Designing a nanobody against a 2'-5' RNA ligase family protein

An aspartate stands out on one helix of this target, a 2'-5' RNA ligase family protein from Bacteroidota. It offers a negative charge beside a small hydrophobic patch, with loops close by.

Target sequence: MNDAPLILTLMLDDASQQYFNQLRTAHFPPERNYLDAHLTLFHNLPAHEAQIVKDIEFAAINQTTMQLQIKAVKSIGSGVAFDIECMQLKQLHNYLQQLWQPWLIPQDKQKLWPHITIQNKVTHDAAMLLKAQLENDFESFEATGTGLALFEYRGGPWEFVREFKFGT

Starting nanobody: QVQLQESGGGLVQAGGSLRLSCAGSGRSLSTFTMAWFRQAPGKEREFVSSITSGNNITVYRDSVKGRFTIARDNAANAVYLQMNSLKPEDTAVYYCAAQRGGAPEFYWGQGTQVTVSS

The two are predicted to dock like this:
């Protein structure tokens, strides 16, 4: 019936989400900016596998909030992203990745590079300019991972399905 | 639409100075982030310096910090790059560029040659 693939992201604390959203609004081409800033864990999960949702629920309830280190600004060729370090996130991703192996596309079988893109779909020169501007006086800072969010891919925009908050 | 024209390039000995100018026409440069890029033969174009609109925050590539100064003159509708203590590795074609926030592309000038002899 509905075959839209699912996308799983890490939820951030509200202040951090707002911070990254403001940067994305300022620097992502407006005609191509369908989404808020996000940290993607899985890009293409099967829509009608009930076990996927059960595994997300179980993982979330058994996970405490995560401290994320926003450690650097990186070029992604046609844009800019923040590079993120968090051991708990890499462990959670690896756990789910092992459970879901038969369902994963090749992109989702790779080692996680945690990042938040604030600019894409621009020239290399525009990405170099923004990277230089952000690196000017950059200091690493922290954000909090608060849960998991599930979306349906709709060809550009994502349709929110459900959130799964981390345990206390 | 904005048009940009660089001038002030030339041949200079190492340790010397040049001042590059970028004149804007068609629209005021005051609403743009202005930048200088450079490209040496056989190399990729690289960022040199930028100055934001409104608050005039300046940024420099590390190799030119303390030697180059970018400045905006809205009354003249121009941007300048003062280049001091020039080195042979500064030899390149220098390009002026303008970007409005969020735009996917730059407006570019034609470039001006800077050659630093040893």

The structures and outcomes here are computational predictions, and none is a measurement. Residues are numbered sequentially along each chain, without an antibody numbering scheme.

That aspartate, D125, forms a salt bridge with the nanobody's framework R45, while framework F37 and W108 pack against it. Along the target's helix, framework F47 covers L129 and A132, and V59 of CDR2 meets A132, Q133 and loop residue N136. F106 of CDR3 lies on the target's D125, A126 and L129. Each variant is built on the best design so far, the template, and compared with it.

1. G to L at position 101 ranks far lower. This CDR3 glycine only grazes the target's A26, and with leucine the model finds no reliable binding pose. The loop, as it stands in this template, may accommodate a side chain poorly.

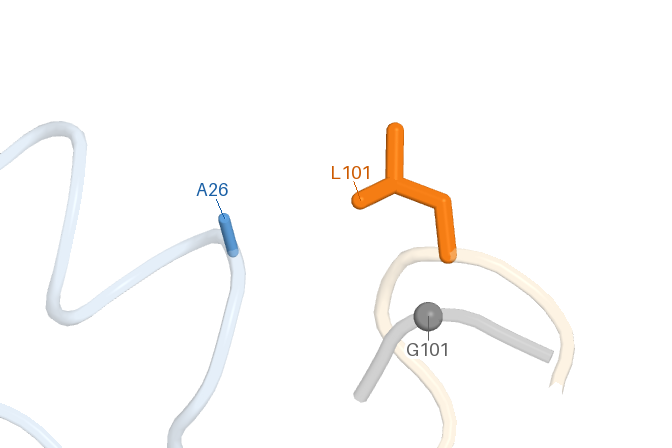
G to L at position 101 beside target A26, with the old side chain gray, the new one orange and target residues blue. Here and below, any dashes link polar atoms that lie close in one sampled model; some don't hold up in repeat predictions, and the text doesn't count them.

2. G to Y at position 101 comes out far behind in the prediction. Again a faint contact with the target's A26 gives way to an uncertain pose. An aromatic ring may ask too much of this loop, and the starting design remains the template.

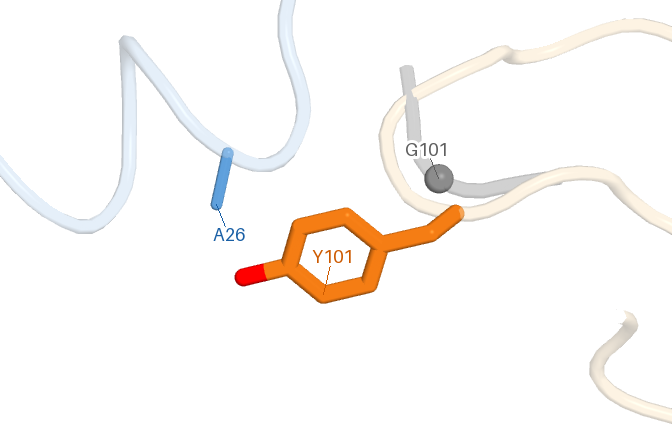
G to Y at position 101, overlaid on the earlier pose, with target A26.

3. T to E at position 31, together with P to A at position 104, ranks far better. Position 31, in CDR1, has no consistent target contact before or after. In CDR3, P104 only skims the target's P29, K121, V122 and T123, whereas A104 packs on V122 and hydrogen bonds to T123, including a backbone-to-backbone bond. The binder's E105 also settles against T123. Unlike proline, alanine has a backbone NH to donate, which plausibly helps, though neither substitution is tested alone. Both enter the template.

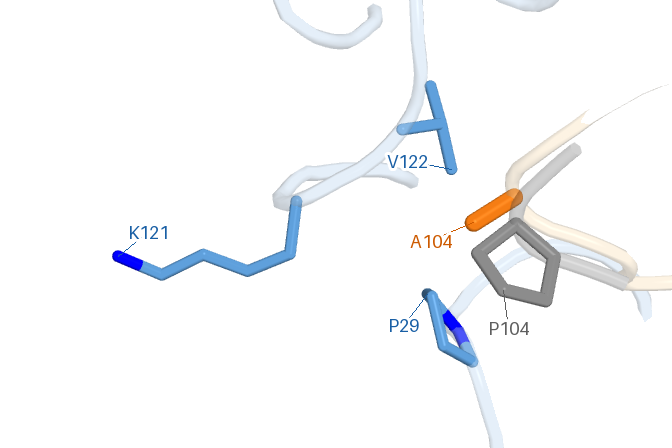
P to A at position 104, with target P29, K121 and V122.

4. T to S at position 58 is predicted to be neutral. Either residue at this CDR2 position just brushes the target's N136, so the lost methyl group seems to matter little. The template keeps threonine.

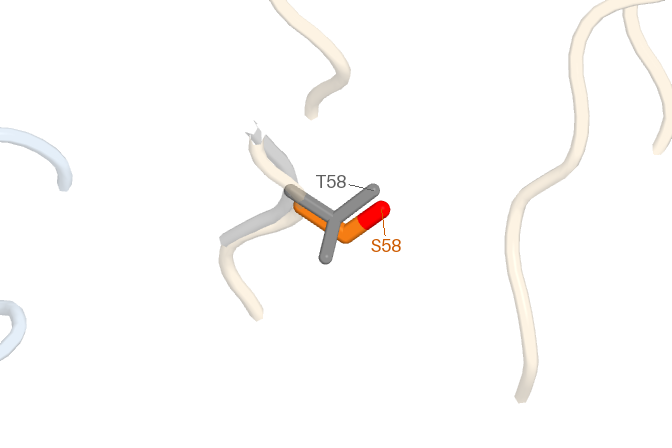
T to S at position 58, with no target residue close enough to be drawn.

5. T to N at position 33 and V to I at position 59 together rank far worse. T33 of CDR1 lightly touches the target's L129 and Q133, and V59 packs on A132, Q133 and N136. The variant has no dependable pose. Either the more polar amide or the longer hydrophobic side chain could disturb the fit along the helix.

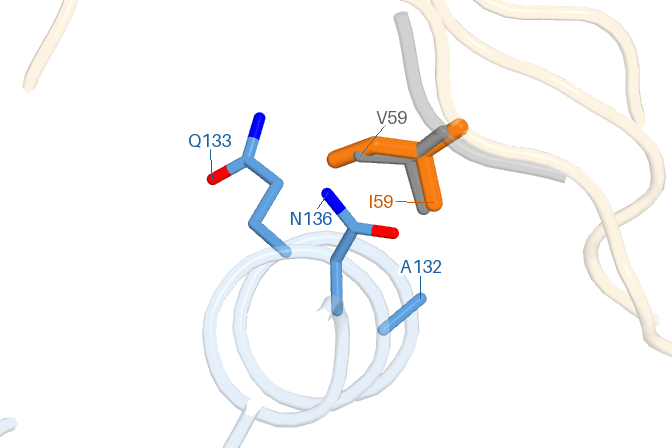
V to I at position 59, with target A132, Q133 and N136.

6. V to L at position 59, paired with E to T at position 105, is predicted to be strongly deleterious. The substitutions alter two separate contacts, V59 at the end of the target's helix and E105 on the target's T123. With no convincing pose left to inspect, their effects cannot be separated here.

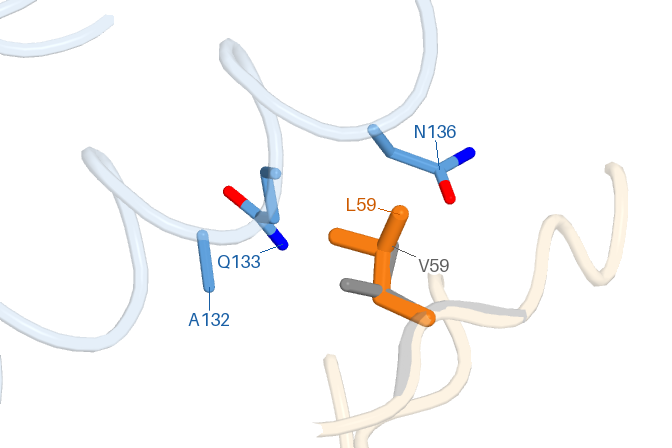
V to L at position 59, overlaid on the earlier pose, with target A132, Q133 and N136.

7. V to L at position 59, on its own, ranks far lower. Leucine is thus enough to unsettle the pose, which leaves the effect of threonine at 105 unknown. Every variant that enlarges V59 has fallen behind, suggesting that the target's A132, Q133 and N136 suit valine's compact shape.

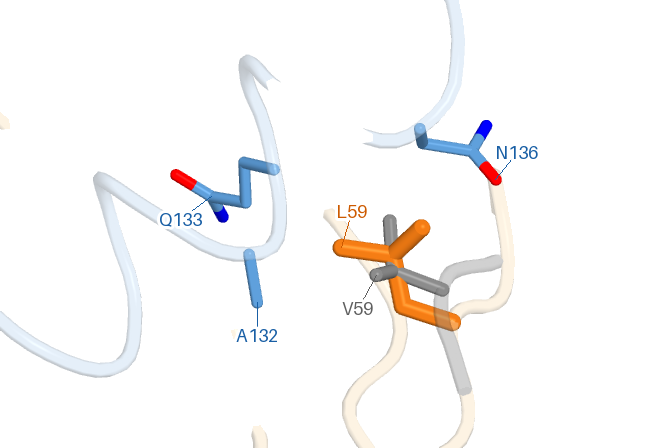
V to L at position 59, with target A132, Q133 and N136.

8. S to F at position 50 with A to E at position 103 comes out far behind. S50 of CDR2 sits at the edge of contact with the target's L129 and Q133, as A103 of CDR3 does with V122 and A126. The model cannot place the variant with confidence. Crowding from the ring, or a charge beside nonpolar residues, might be responsible.

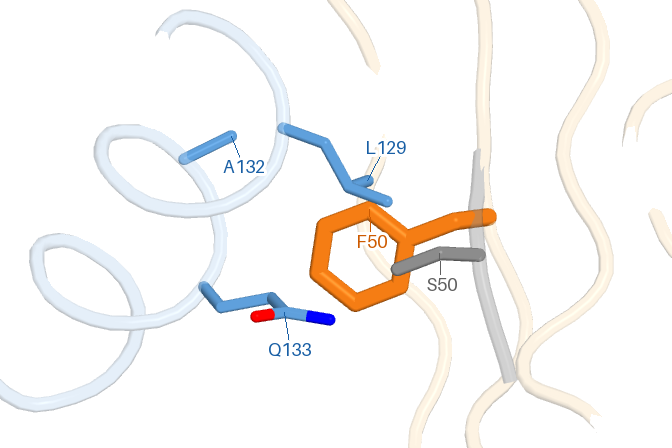
S to F at position 50, with target L129, A132 and Q133.

9. T to A at position 33 ranks far worse, and the pose becomes uncertain. The light contacts of T33 with the target's L129 and Q133 hardly explain so large a drop. Threonine's branched shape or hydroxyl may help organize the binder's surface here.

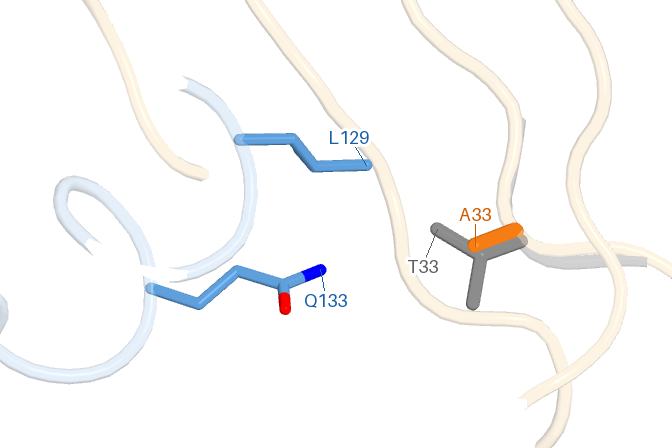
T to A at position 33, with target L129 and Q133.

10. G to L at position 101, now on the template carrying E31 and A104, comes out ahead in the prediction. Glycine grazes only the target's A26, while leucine reaches lightly to both A26 and H27. The same substitution ranked far lower on the starting design, so context matters. Perhaps CDR3, now anchored at the target's T123, can present the side chain usefully. L101 is carried forward.

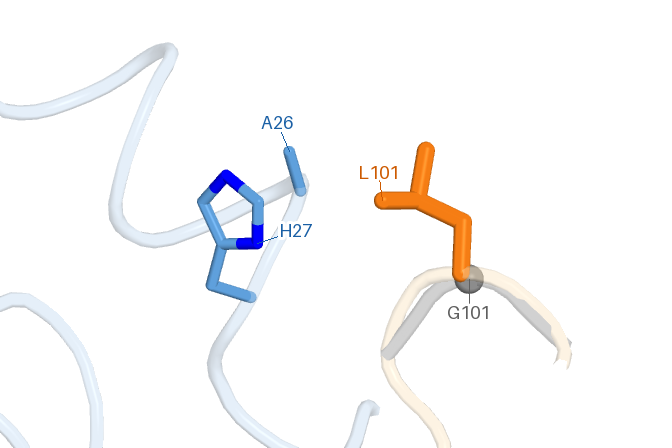
G to L at position 101, with target A26 and H27.

11. F to L at position 106 is predicted to be beneficial. Leucine keeps the packing on the target's D125 and A126 but gives up L129, which the binder's Q99 now contacts. The smaller side chain may let CDR3 settle more closely against the helix. L106 joins the template, in which L101 packs on the target's A26 and G102 forms a backbone-to-backbone hydrogen bond with that same residue.

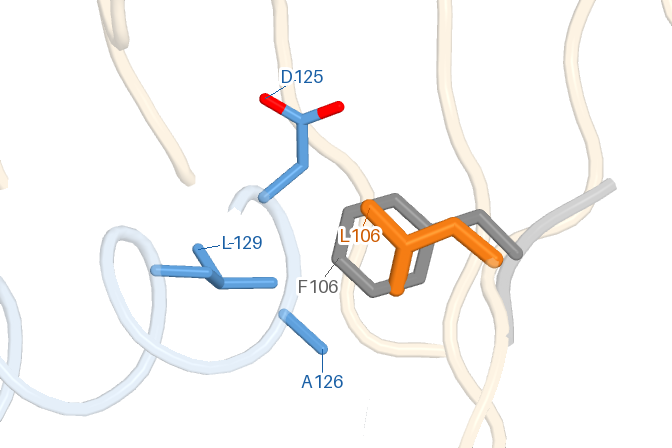
F to L at position 106, with target D125, A126 and L129.

12. S to R at position 50 ranks far lower. Serine's marginal contact with the target's L129 and Q133 gives way to no reliable pose. A long, charged side chain probably fits poorly so near the hydrophobic patch.

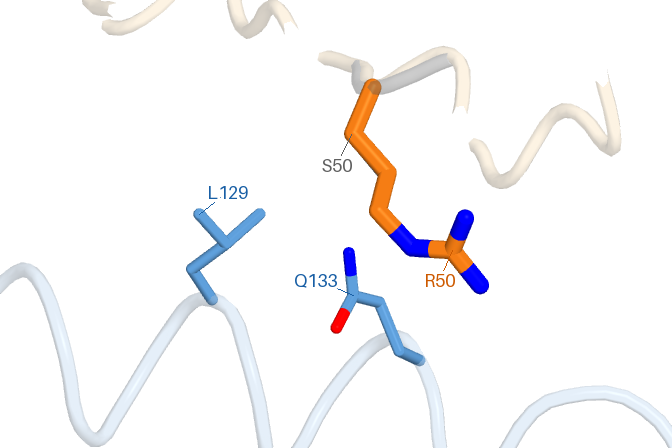
S to R at position 50, overlaid on the earlier pose, with target L129 and Q133.

13. S to D at position 50, combined with L to W at position 101, is predicted to be strongly deleterious. Aspartate would bring a charge near the target's L129, and tryptophan would put a large ring where leucine rests on the target's A26. Either could account for the unresolved pose.

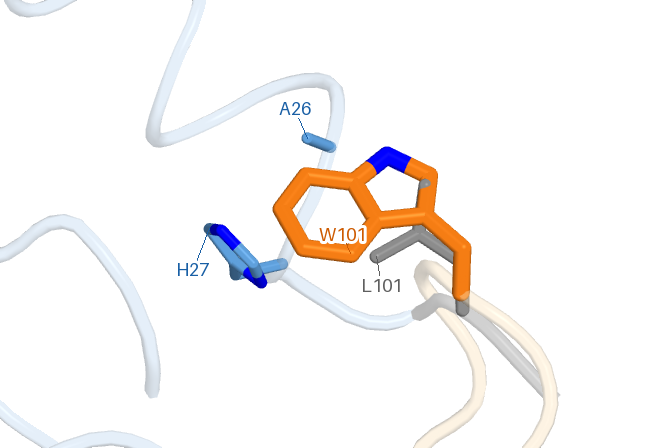
L to W at position 101, overlaid on the earlier pose, with target A26 and H27.

14. G to V at position 102 and A to F at position 104 together rank far worse. Both original residues make backbone hydrogen bonds, G102 to the target's A26 and A104 to its T123. Such bonds need a close approach, which added bulk at either position could prevent. No trustworthy pose emerges.

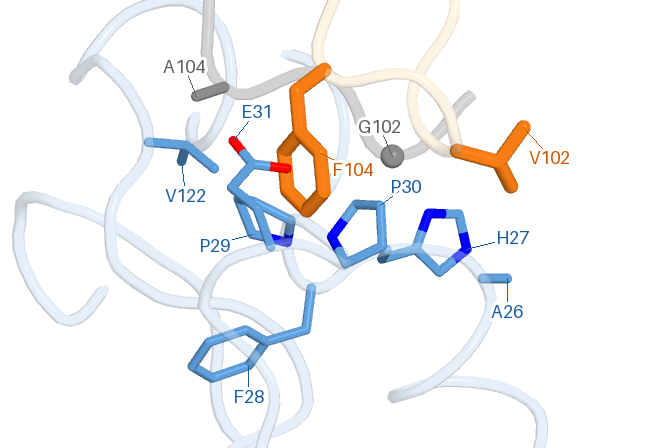
G to V at position 102 and A to F at position 104, overlaid on the earlier pose, with target residues including A26, P29 and V122.

15. Q to W at position 99 with G to I at position 102 comes out far behind in the prediction, again without a settled pose. Tryptophan may be too large for Q99's place on the target's L129, or isoleucine may disrupt the backbone approach to the target's A26.

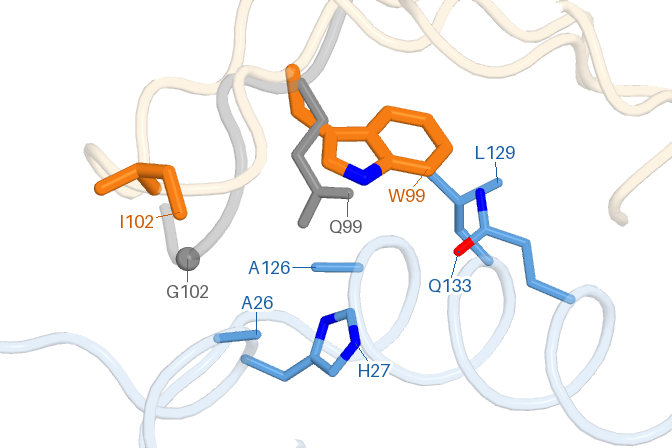
Q to W at position 99 and G to I at position 102, overlaid on the earlier pose, with target residues including A26, H27 and L129.

16. L to R at position 106 ranks far lower. Leucine packs on the target's D125 and A126, and although arginine might seem a natural partner for the aspartate, the model finds no convincing pose. D125 already pairs with the binder's R45, and this position appears to prefer a nonpolar side chain.

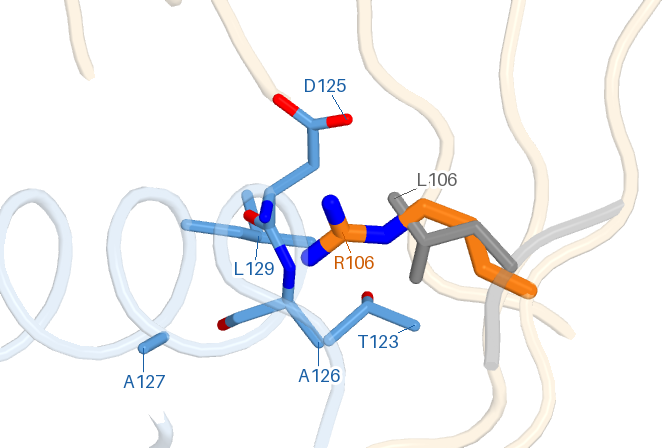
L to R at position 106, overlaid on the earlier pose, with target residues including D125, A126 and L129.

17. S to E at position 50, along with G to R at position 102, ranks far worse and leaves the pose uncertain. One substitution adds charge near the target's L129 and Q133, and the other replaces the glycine bonded to its A26. Either might be the cause, and the template stays unchanged.

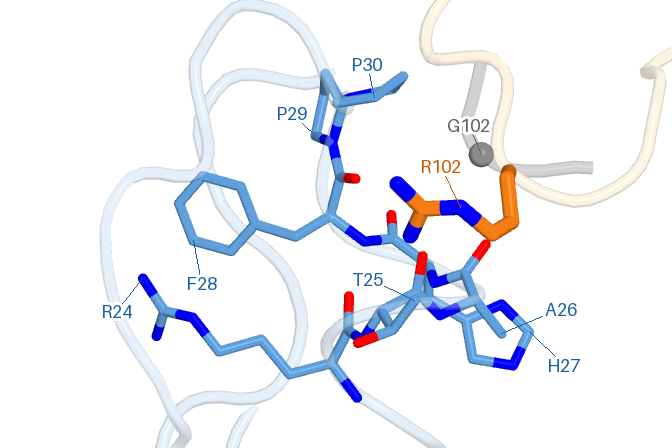
G to R at position 102, overlaid on the earlier pose, with target residues including A26, H27 and F28.

The best design overall is variant 11, which carries E31, L101, A104 and L106. It ranks far better than the start, and its interface is predicted with confidence.

Final nanobody: QVQLQESGGGLVQAGGSLRLSCAGSGRSLSEFTMAWFRQAPGKEREFVSSITSGNNITVYRDSVKGRFTIARDNAANAVYLQMNSLKPEDTAVYYCAAQRLGAAELYWGQGTQVTVSS

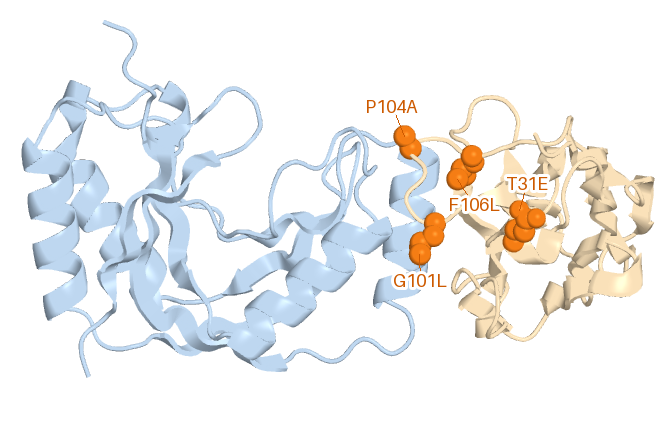
The final complex, with the target pale blue, the binder pale orange and side chains that differ from the start as orange spheres.

Against this target, the predictions favor a binder that wraps the helix around D125. The binder's R45 supplies the salt bridge, aromatic F37 and W108 pack alongside, and F47 covers the target's L129 and A132, though none of these framework residues is varied. The binder's T33 and Q99 also rest on L129. Along this helix, the preference is for threonine at binder position 33, compact valine at 59, and leucine over phenylalanine or arginine at 106.

In CDR3, the favored design keeps G102 and A104 small, with their backbones bonded to the target's A26 and T123, and E105 packs beside T123. Leucine at 101 adds contact with A26, but is favored only once E31 and A104 are present.

The predictions argue against enlarging V59 and against bulk or charge at binder position 50, where arginine is the only substitution tested alone. Aromatics at 101 and larger residues at 99 and 102 to 104 also warrant caution, although most of that evidence comes from paired substitutions.